# Tuning a nanobody against a peptidyl-prolyl isomerase

The target is a peptidyl-prolyl cis-trans isomerase: MDLPPNWVTRHSRTYNKEYYFNTVTKESRWDPPAADNERVRASHLLVKHKDSRRPSSWREENITRSKEEALEILEEYQRKIEDGKETLSALATNFSDCSSAKRGGDLGYFERGQMQKPFEEAAFALQVGELSKPVWTDSGVHLILRTA

The starting nanobody, numbered sequentially along its chain, is: QVQLQESGGGLVQAGGSLRLSCAASGNIFSRLAFGWYRQAPGKERELVASIDIYGFADYADSVKGRFTISRDNAKNTVYLQMNSLKPEDTAVYYCAANANYGILDMGLTEKAWKYWGQGTQVTVSS

Folding the sequences together gives this model.
Amino acid sequence: MDLPPNWVTRHSRTYNKEYYFNTVTKESRWDPPAADNERVRASHLLVKHKDSRRPSSWREENITRSKEEALEILEEYQRKIEDGKETLSALATNFSDCSSAKRGGDLGYFERGQMQKPFEEAAFALQVGELSKPVWTDSGVHLILRTA
Amino acid sequence: QVQLQESGGGLVQAGGSLRLSCAASGNIFSRLAFGWYRQAPGKERELVASIDIYGFADYADSVKGRFTISRDNAKNTVYLQMNSLKPEDTAVYYCAANANYGILDMGLTEKAWKYWGQGTQVTVSS
């Protein structure tokens, strides 16, 4: 069981019992403190391939490109973003195979457990403003930009 | 707050049809993606159909060609037309909704669905 930030377990000698203590606020409790609902906001660009879970998108009814071709396409977008020539939002609007393209790739806020695990792990590991490396899920290959 | 209420369940003979409805309260219906889940006795709940805010639908293999999900934004209602029903379709059917954009293309988990109805029983007799 992971405790929220600044919470530790301690032993009460008076009651011979473990309790929870906040090292900043000095609050003590017998029951585990409620975890903050950790969430992130991210945008992404998705390139699907013929073996994607749903190989169709608003751009293309039947996606036939290979996984390798999808990665090559995504890596070109990655280079353009890293070189400062394009934004993720602009590229996603025009080229993402996800319907979030209509909002520049914005997925809004999400919590752990809501997305496929590889996407979740990558998104939660980013700093705000950071662009991920290519991330594979059953949907295809993604670039992820954490925005909050 | 969004509230979902299913209707249209019941008893039907194999080969028959039912149409389930999911009425959504609130003024954000057109911004919601919807899914139909079902849970048979002793089994985990499974996603059988989903529809995004743009009307694109996806289906479980077990129901493709037999079930159709649709939405009517004017009535704030999502439908599941179930044709050629089989005894294995017997389950409690739940409507679920989420306001996150593009989430259907991401491969949804059950936890991604923020709002749930109470369920409606569908029983298919042989």

All structures and binding effects described here are computed predictions, not experimental measurements.

## Round 1: Y54F/M106L

Does Y54F/M106L affect how the nanobody binds? It seems to: predicted binding improves, and this variant becomes the template, the design on which further mutations are made.

In the binder's CDR2 loop, Phe54 lies against target Ser99 and Lys102, as tyrosine did. In CDR3, Leu106 keeps methionine's contacts with a hydrophobic pocket formed by target Leu107, Met115 and Phe119. It gives up target His44 and His142 but gains a backbone hydrogen bond to Gln116. Leucine plausibly suits this greasy site, though neither mutation can be credited alone.

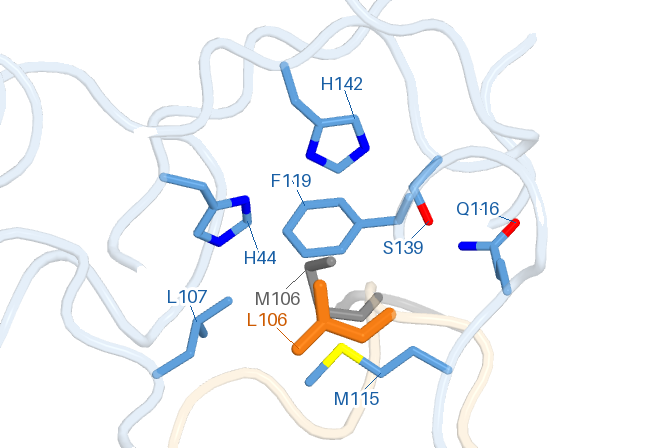
M106L is shown with the old side chain gray, the new one orange and target residues blue, including Leu107, Met115, Gln116 and Phe119. The close-ups each come from a single predicted structure, whose polar contacts are dashed; the text follows the consensus of the predictions, so the two can differ.

## Round 2: G107N

Would you expect G107N to bind more poorly than the template, or more strongly? It is predicted to bind far more poorly, so the template stays.

Gly107 in CDR3 makes a backbone hydrogen bond with target Gln116. Asparagine instead hydrogen-bonds to target Arg53 and Asp138 and rests against Gln116, while the backbone pairing of binder residues 106 and 107 with Gln116 is disrupted. Glycine may permit a loop shape worth more than the added contacts.

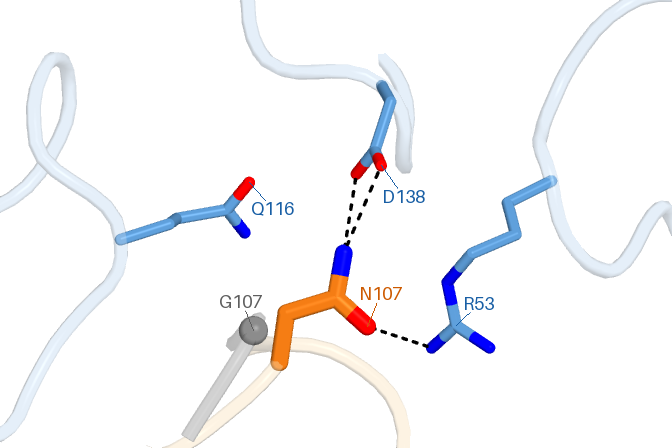
G107N is shown with target Arg53, Gln116 and Asp138.

## Round 3: D58G/G102P

Does D58G/G102P improve binding, or is it a liability? It is a large predicted liability and is dropped.

Asp58 in CDR2 forms a salt bridge with target Arg53 and leans on Arg54, whereas glycine merely grazes Arg54. In CDR3, Gly102 and its proline replacement both make only faint contact around target Ser99 and Ser100. The lost charge pair, a stiffened loop or both could be responsible.

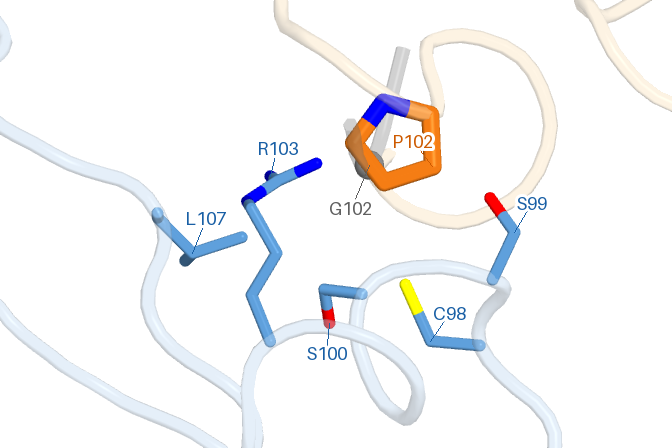
G102P is shown near target Cys98, Ser99, Ser100 and Leu107.

## Round 4: L106Y

Does L106Y impair binding or help it? Predicted binding is severely impaired, and leucine stays.

The binder's Leu106 nestles against target Leu107, Met115 and Phe119. The tyrosine variant cannot be placed reliably, so its contacts are unknown. A rigid ring with a polar tip may be too much for a pocket that accommodates leucine and methionine.

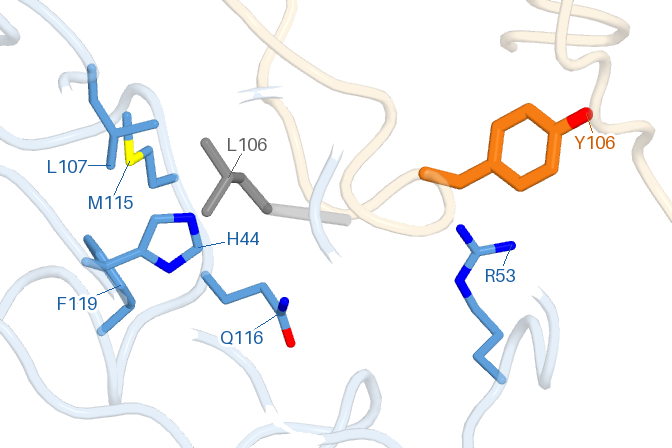
L106Y is laid onto the template's pose, among target His44, Leu107, Met115 and Phe119.

## Round 5: L104I

Does L104I make a difference to binding? It appears to: modelled binding weakens, and the template is unchanged.

Leu104 in CDR3 hydrogen-bonds through its backbone to target Arg53 and lies along Arg54. Isoleucine keeps the bond but here loses the Arg54 contact, and binder Gly107 loses its bond to target Gln116. Branching closer to the backbone may shift the loop.

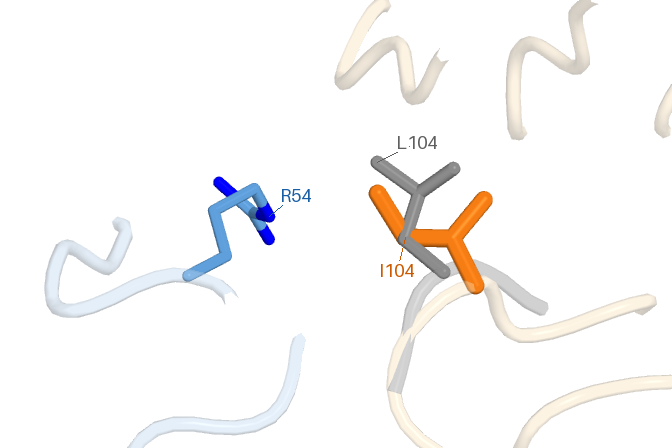
L104I is shown beside target Arg54.

## Round 6: L104G/D105L

Is L104G/D105L likely to bind more strongly or more poorly than the template? Far more poorly, by prediction, and the pair is discarded.

In the template, CDR3's Asp105 forms salt bridges with target Lys48 and Arg54, touches Leu46 and bonds through its backbone to Ser139. Leucine cannot supply that charge, and glycine at binder position 104 removes the side chain lying along Arg54. No dependable binding arrangement emerges, and either loss could contribute.

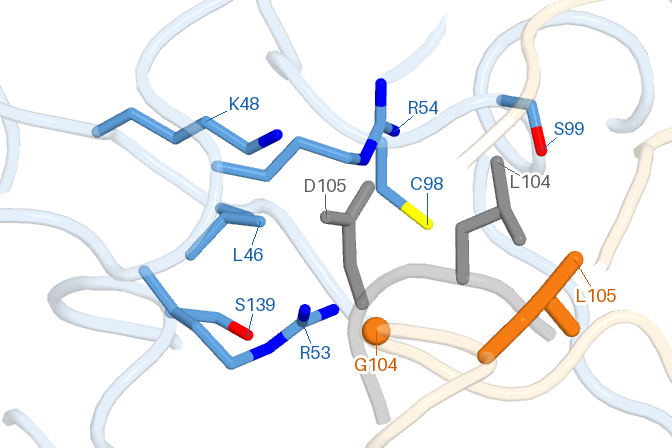
L104G/D105L is laid onto the template's pose, near target Leu46, Lys48, Arg53 and Arg54.

## Round 7: Y101E

Is Y101E an improvement or a liability? It is a serious liability for computed binding, so tyrosine remains.

Tyr101 in CDR3 rests on target Ser100 and Arg103 and hydrogen-bonds to the arginine. Glutamate gains a salt bridge with Arg103 and contacts with Ser99, but leaves Ser100. Farther along the loop, contacts with target Gln114, Met115 and Gln116 are lost. Complementary charge apparently cannot replace the ring's broad surface.

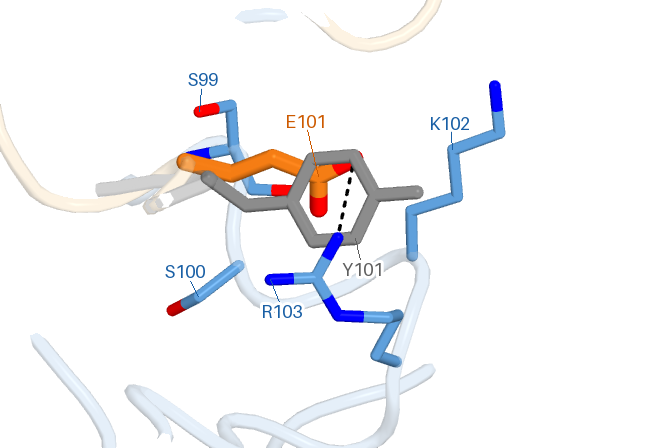
Y101E is shown with target Ser99, Ser100, Lys102 and Arg103.

## Round 8: L104G/D105N

Does L104G/D105N help binding or impair it? Predicted binding is greatly impaired, and neither mutation is kept.

Asparagine is close in shape to the binder's Asp105 but lacks the charge that pairs with target Lys48 and Arg54. The variant has no trustworthy placement on the target. Charge may matter, but Leu104's side chain is also gone, so this round cannot separate the two.

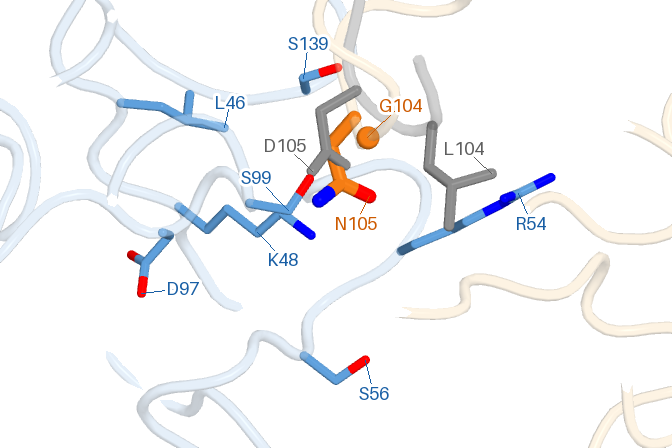
L104G/D105N is shown with target Leu46, Lys48, Arg54 and Ser139.

## Round 9: L104Q

Can you tell whether L104Q affects binding? It seems to: predicted binding weakens, and leucine is retained.

The binder's Gln104 preserves leucine's contacts with target Arg53 and Arg54 and adds a hydrogen bond to Arg54, so the local contacts do not explain the result. Elsewhere, binder Gly107, Leu108 and Thr109 lose contacts along target Gln114 to Gln116. As with isoleucine, the cost may lie in how the rest of CDR3 settles.

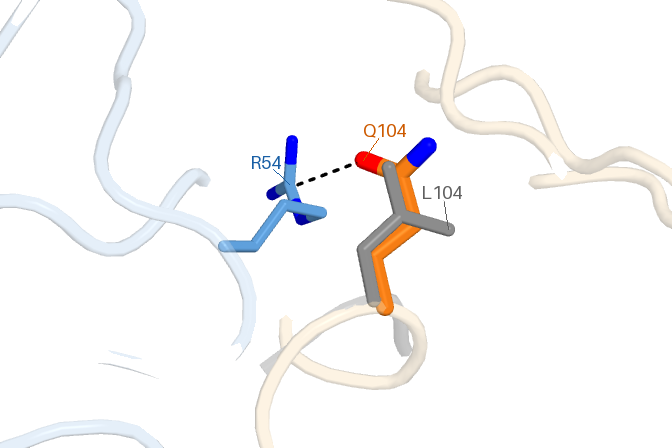
L104Q is shown beside target Arg54.

## Round 10: D58E/L106P

Would you expect D58E/L106P to bind better or worse than the template? The prediction is far worse, and the template stands.

The binder's Glu58 keeps the salt bridge to target Arg53 but no longer leans on Arg54. Its Pro106 still meets target Met115 and Phe119 but misses Leu107. Proline also has no backbone NH, and the backbone pairing with target Gln116 gives way to a different hydrogen bond. Poorer pocket filling is a plausible cause, though D58E may share the blame.

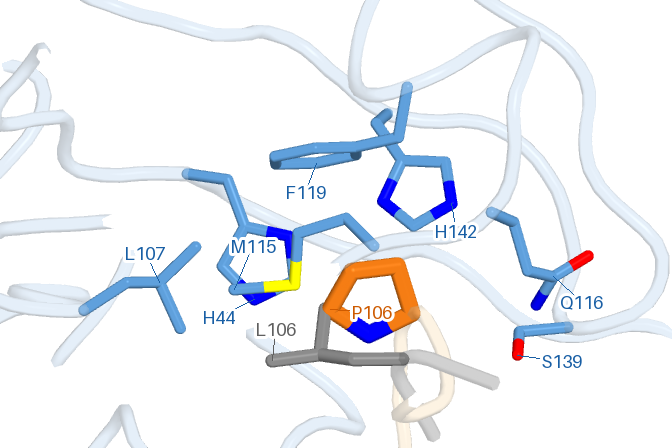
L106P is shown with target Leu107, Met115, Gln116 and Phe119.

## Round 11: D52V

Does D52V improve binding, or is it a liability? It is a major predicted liability and is set aside.

Asp52 in CDR2 only brushes target Ser99, and valine only brushes Arg54, so direct contacts explain little. In CDR3, however, Leu104 loses target Arg54, Asp105 loses Leu46, and Leu106 loses its backbone bond with Gln116. The aspartate may support the interface indirectly.

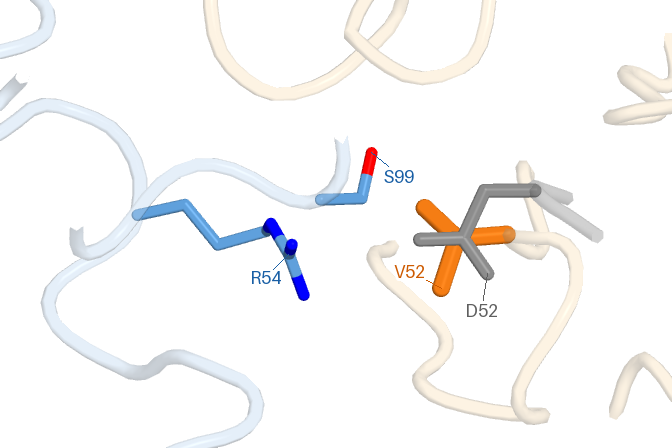
D52V is shown with target Arg54 and Ser99.

## Round 12: G102R

Does G102R impair binding or strengthen it? Modelled binding is badly impaired, so glycine stays.

The binder's Gly102 skims target Cys98, Ser99, Ser100 and Leu107. With arginine, the complex is too uncertain for contacts to be read. A glycine this close to the target may mark a spot with no room for a long side chain, or a turn that needs its flexibility.

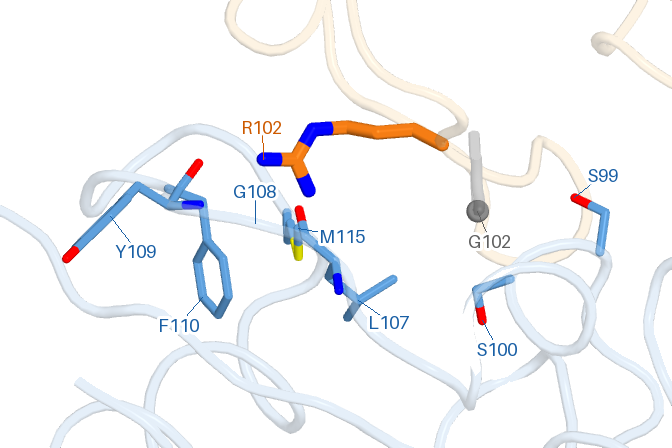
G102R is laid onto the template's pose, near target Ser99, Ser100, Leu107 and Met115.

## Round 13: F54S/L104I

Does F54S/L104I change how the nanobody binds? Apparently so: predicted binding weakens, and the pair is not carried forward.

The binder's Ser54 trades phenylalanine's packing against target Ser99 and Lys102 for a hydrogen bond to Lys102. Its Ile104 keeps both the Arg53 bond and the Arg54 contact this time, but Leu106 loses its backbone bond with target Gln116. Since L104I is unfavorable alone, serine's own effect is unclear.

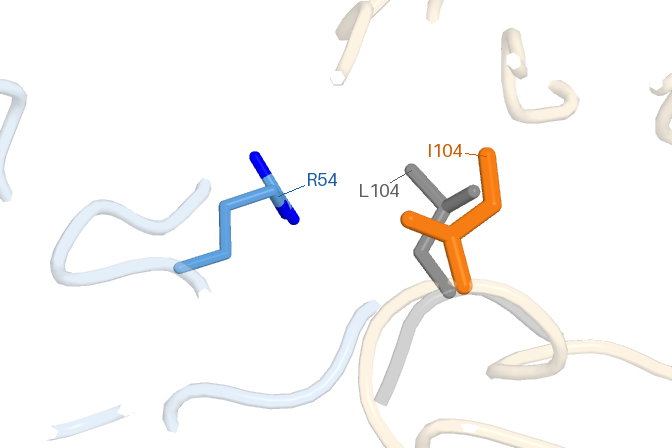
L104I is shown next to target Arg54.

## Round 14: D105Q

Is D105Q likely to bind more poorly or more strongly than the template? It is computed to bind far more poorly, and aspartate remains.

The binder's Gln105 still touches target Leu46 and bonds to Ser139, and it adds contacts with Cys98 and Ser99. Its salt bridges to target Lys48 and Arg54 are gone, however, and a new bridge from binder Asp58 to Arg54 does not rescue it. This single mutation is the clearest sign that position 105 needs negative charge, although glutamine is also longer.

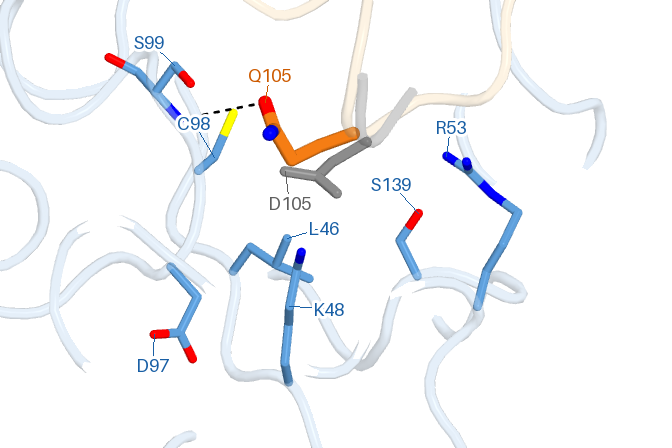
D105Q is shown with target Leu46, Lys48, Cys98, Ser99 and Ser139.

## Round 15: F56M

Is F56M an improvement or a liability? It improves predicted binding, and the variant becomes the template.

Phe56 in CDR2 lies against target Trp58, whereas methionine contacts Ser57. The binder's Phe54 now reaches Trp58, and its Ile53 meets target Lys102, although Asn100 loses a hydrogen bond to target Leu107. The slimmer, flexible side chain may let its neighbors settle closer.

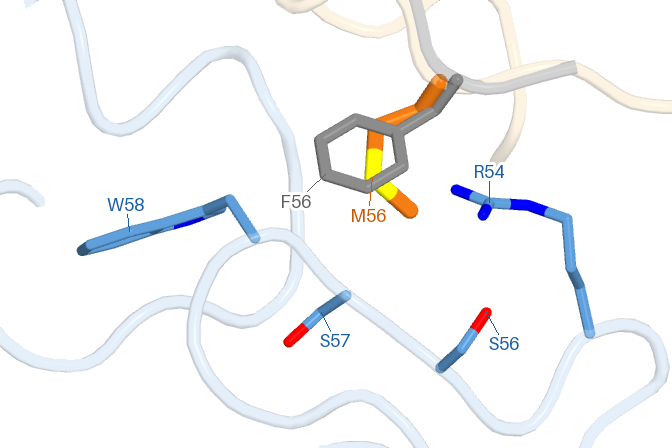
F56M is shown with target Arg54, Ser56, Ser57 and Trp58.

## Round 16: F54Y/L104I

Does F54Y/L104I impair binding or help it? Predicted binding is impaired relative to the new template, which is kept.

The binder's Tyr54 holds on to target Ser99 and Lys102 but loses Trp58. Its Ile104 keeps the backbone bond to target Arg53 but loses Arg54. L104I is unfavorable on the earlier template too, so the restored hydroxyl cannot be singled out.

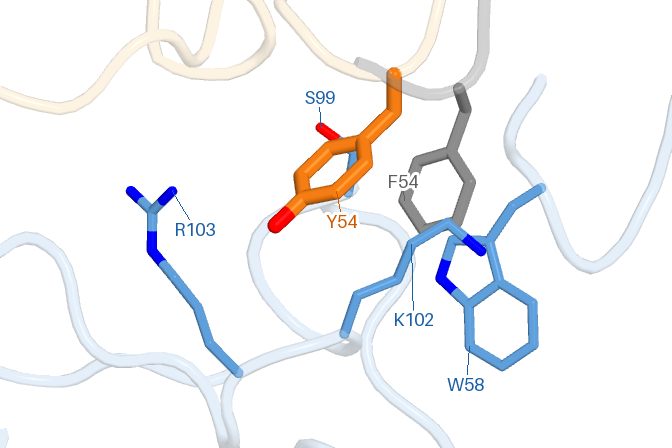
F54Y is shown with target Trp58, Ser99, Lys102 and Arg103.

## What the predictions favor

The best design carries Y54F/F56M/M106L. Its interface is modelled with confidence, and it is predicted to bind far better than the starting nanobody.

Its sequence is: QVQLQESGGGLVQAGGSLRLSCAASGNIFSRLAFGWYRQAPGKERELVASIDIFGMADYADSVKGRFTISRDNAKNTVYLQMNSLKPEDTAVYYCAANANYGILDLGLTEKAWKYWGQGTQVTVSS

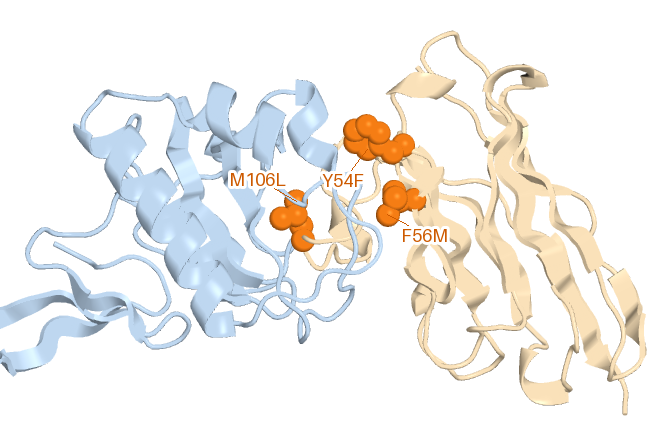
The final complex is shown with the target pale blue, the binder pale orange and the side chains of Y54F/F56M/M106L as orange spheres.

The predictions favor a CDR3 that combines charge, hydrophobic fit and backbone pairing. Binder Asp105 meets target Lys48 and Arg54, while an aliphatic residue at 106, leucine in the best design, sits against target Leu107, Met115 and Phe119. The backbones of binder Leu106, Gly107 and Thr109 pair with target Gln116 and Gln114. Tyrosine is preferred at 101, against target Arg103, as are leucine at 104 and glycine at 102 and 107.

In CDR2, the favored design keeps Asp52, pairs Asp58 with target Arg53, and places nonpolar Phe54 and flexible Met56 against the target surface formed by Ser57, Trp58, Ser99 and Lys102.

The predictions argue against neutralizing the binder's aspartates, replacing these two glycines, putting tyrosine at 106 or making even a conservative change at 104. On this target, an added hydrogen bond or salt bridge tends not to pay when CDR3 loses backbone pairing with Gln116.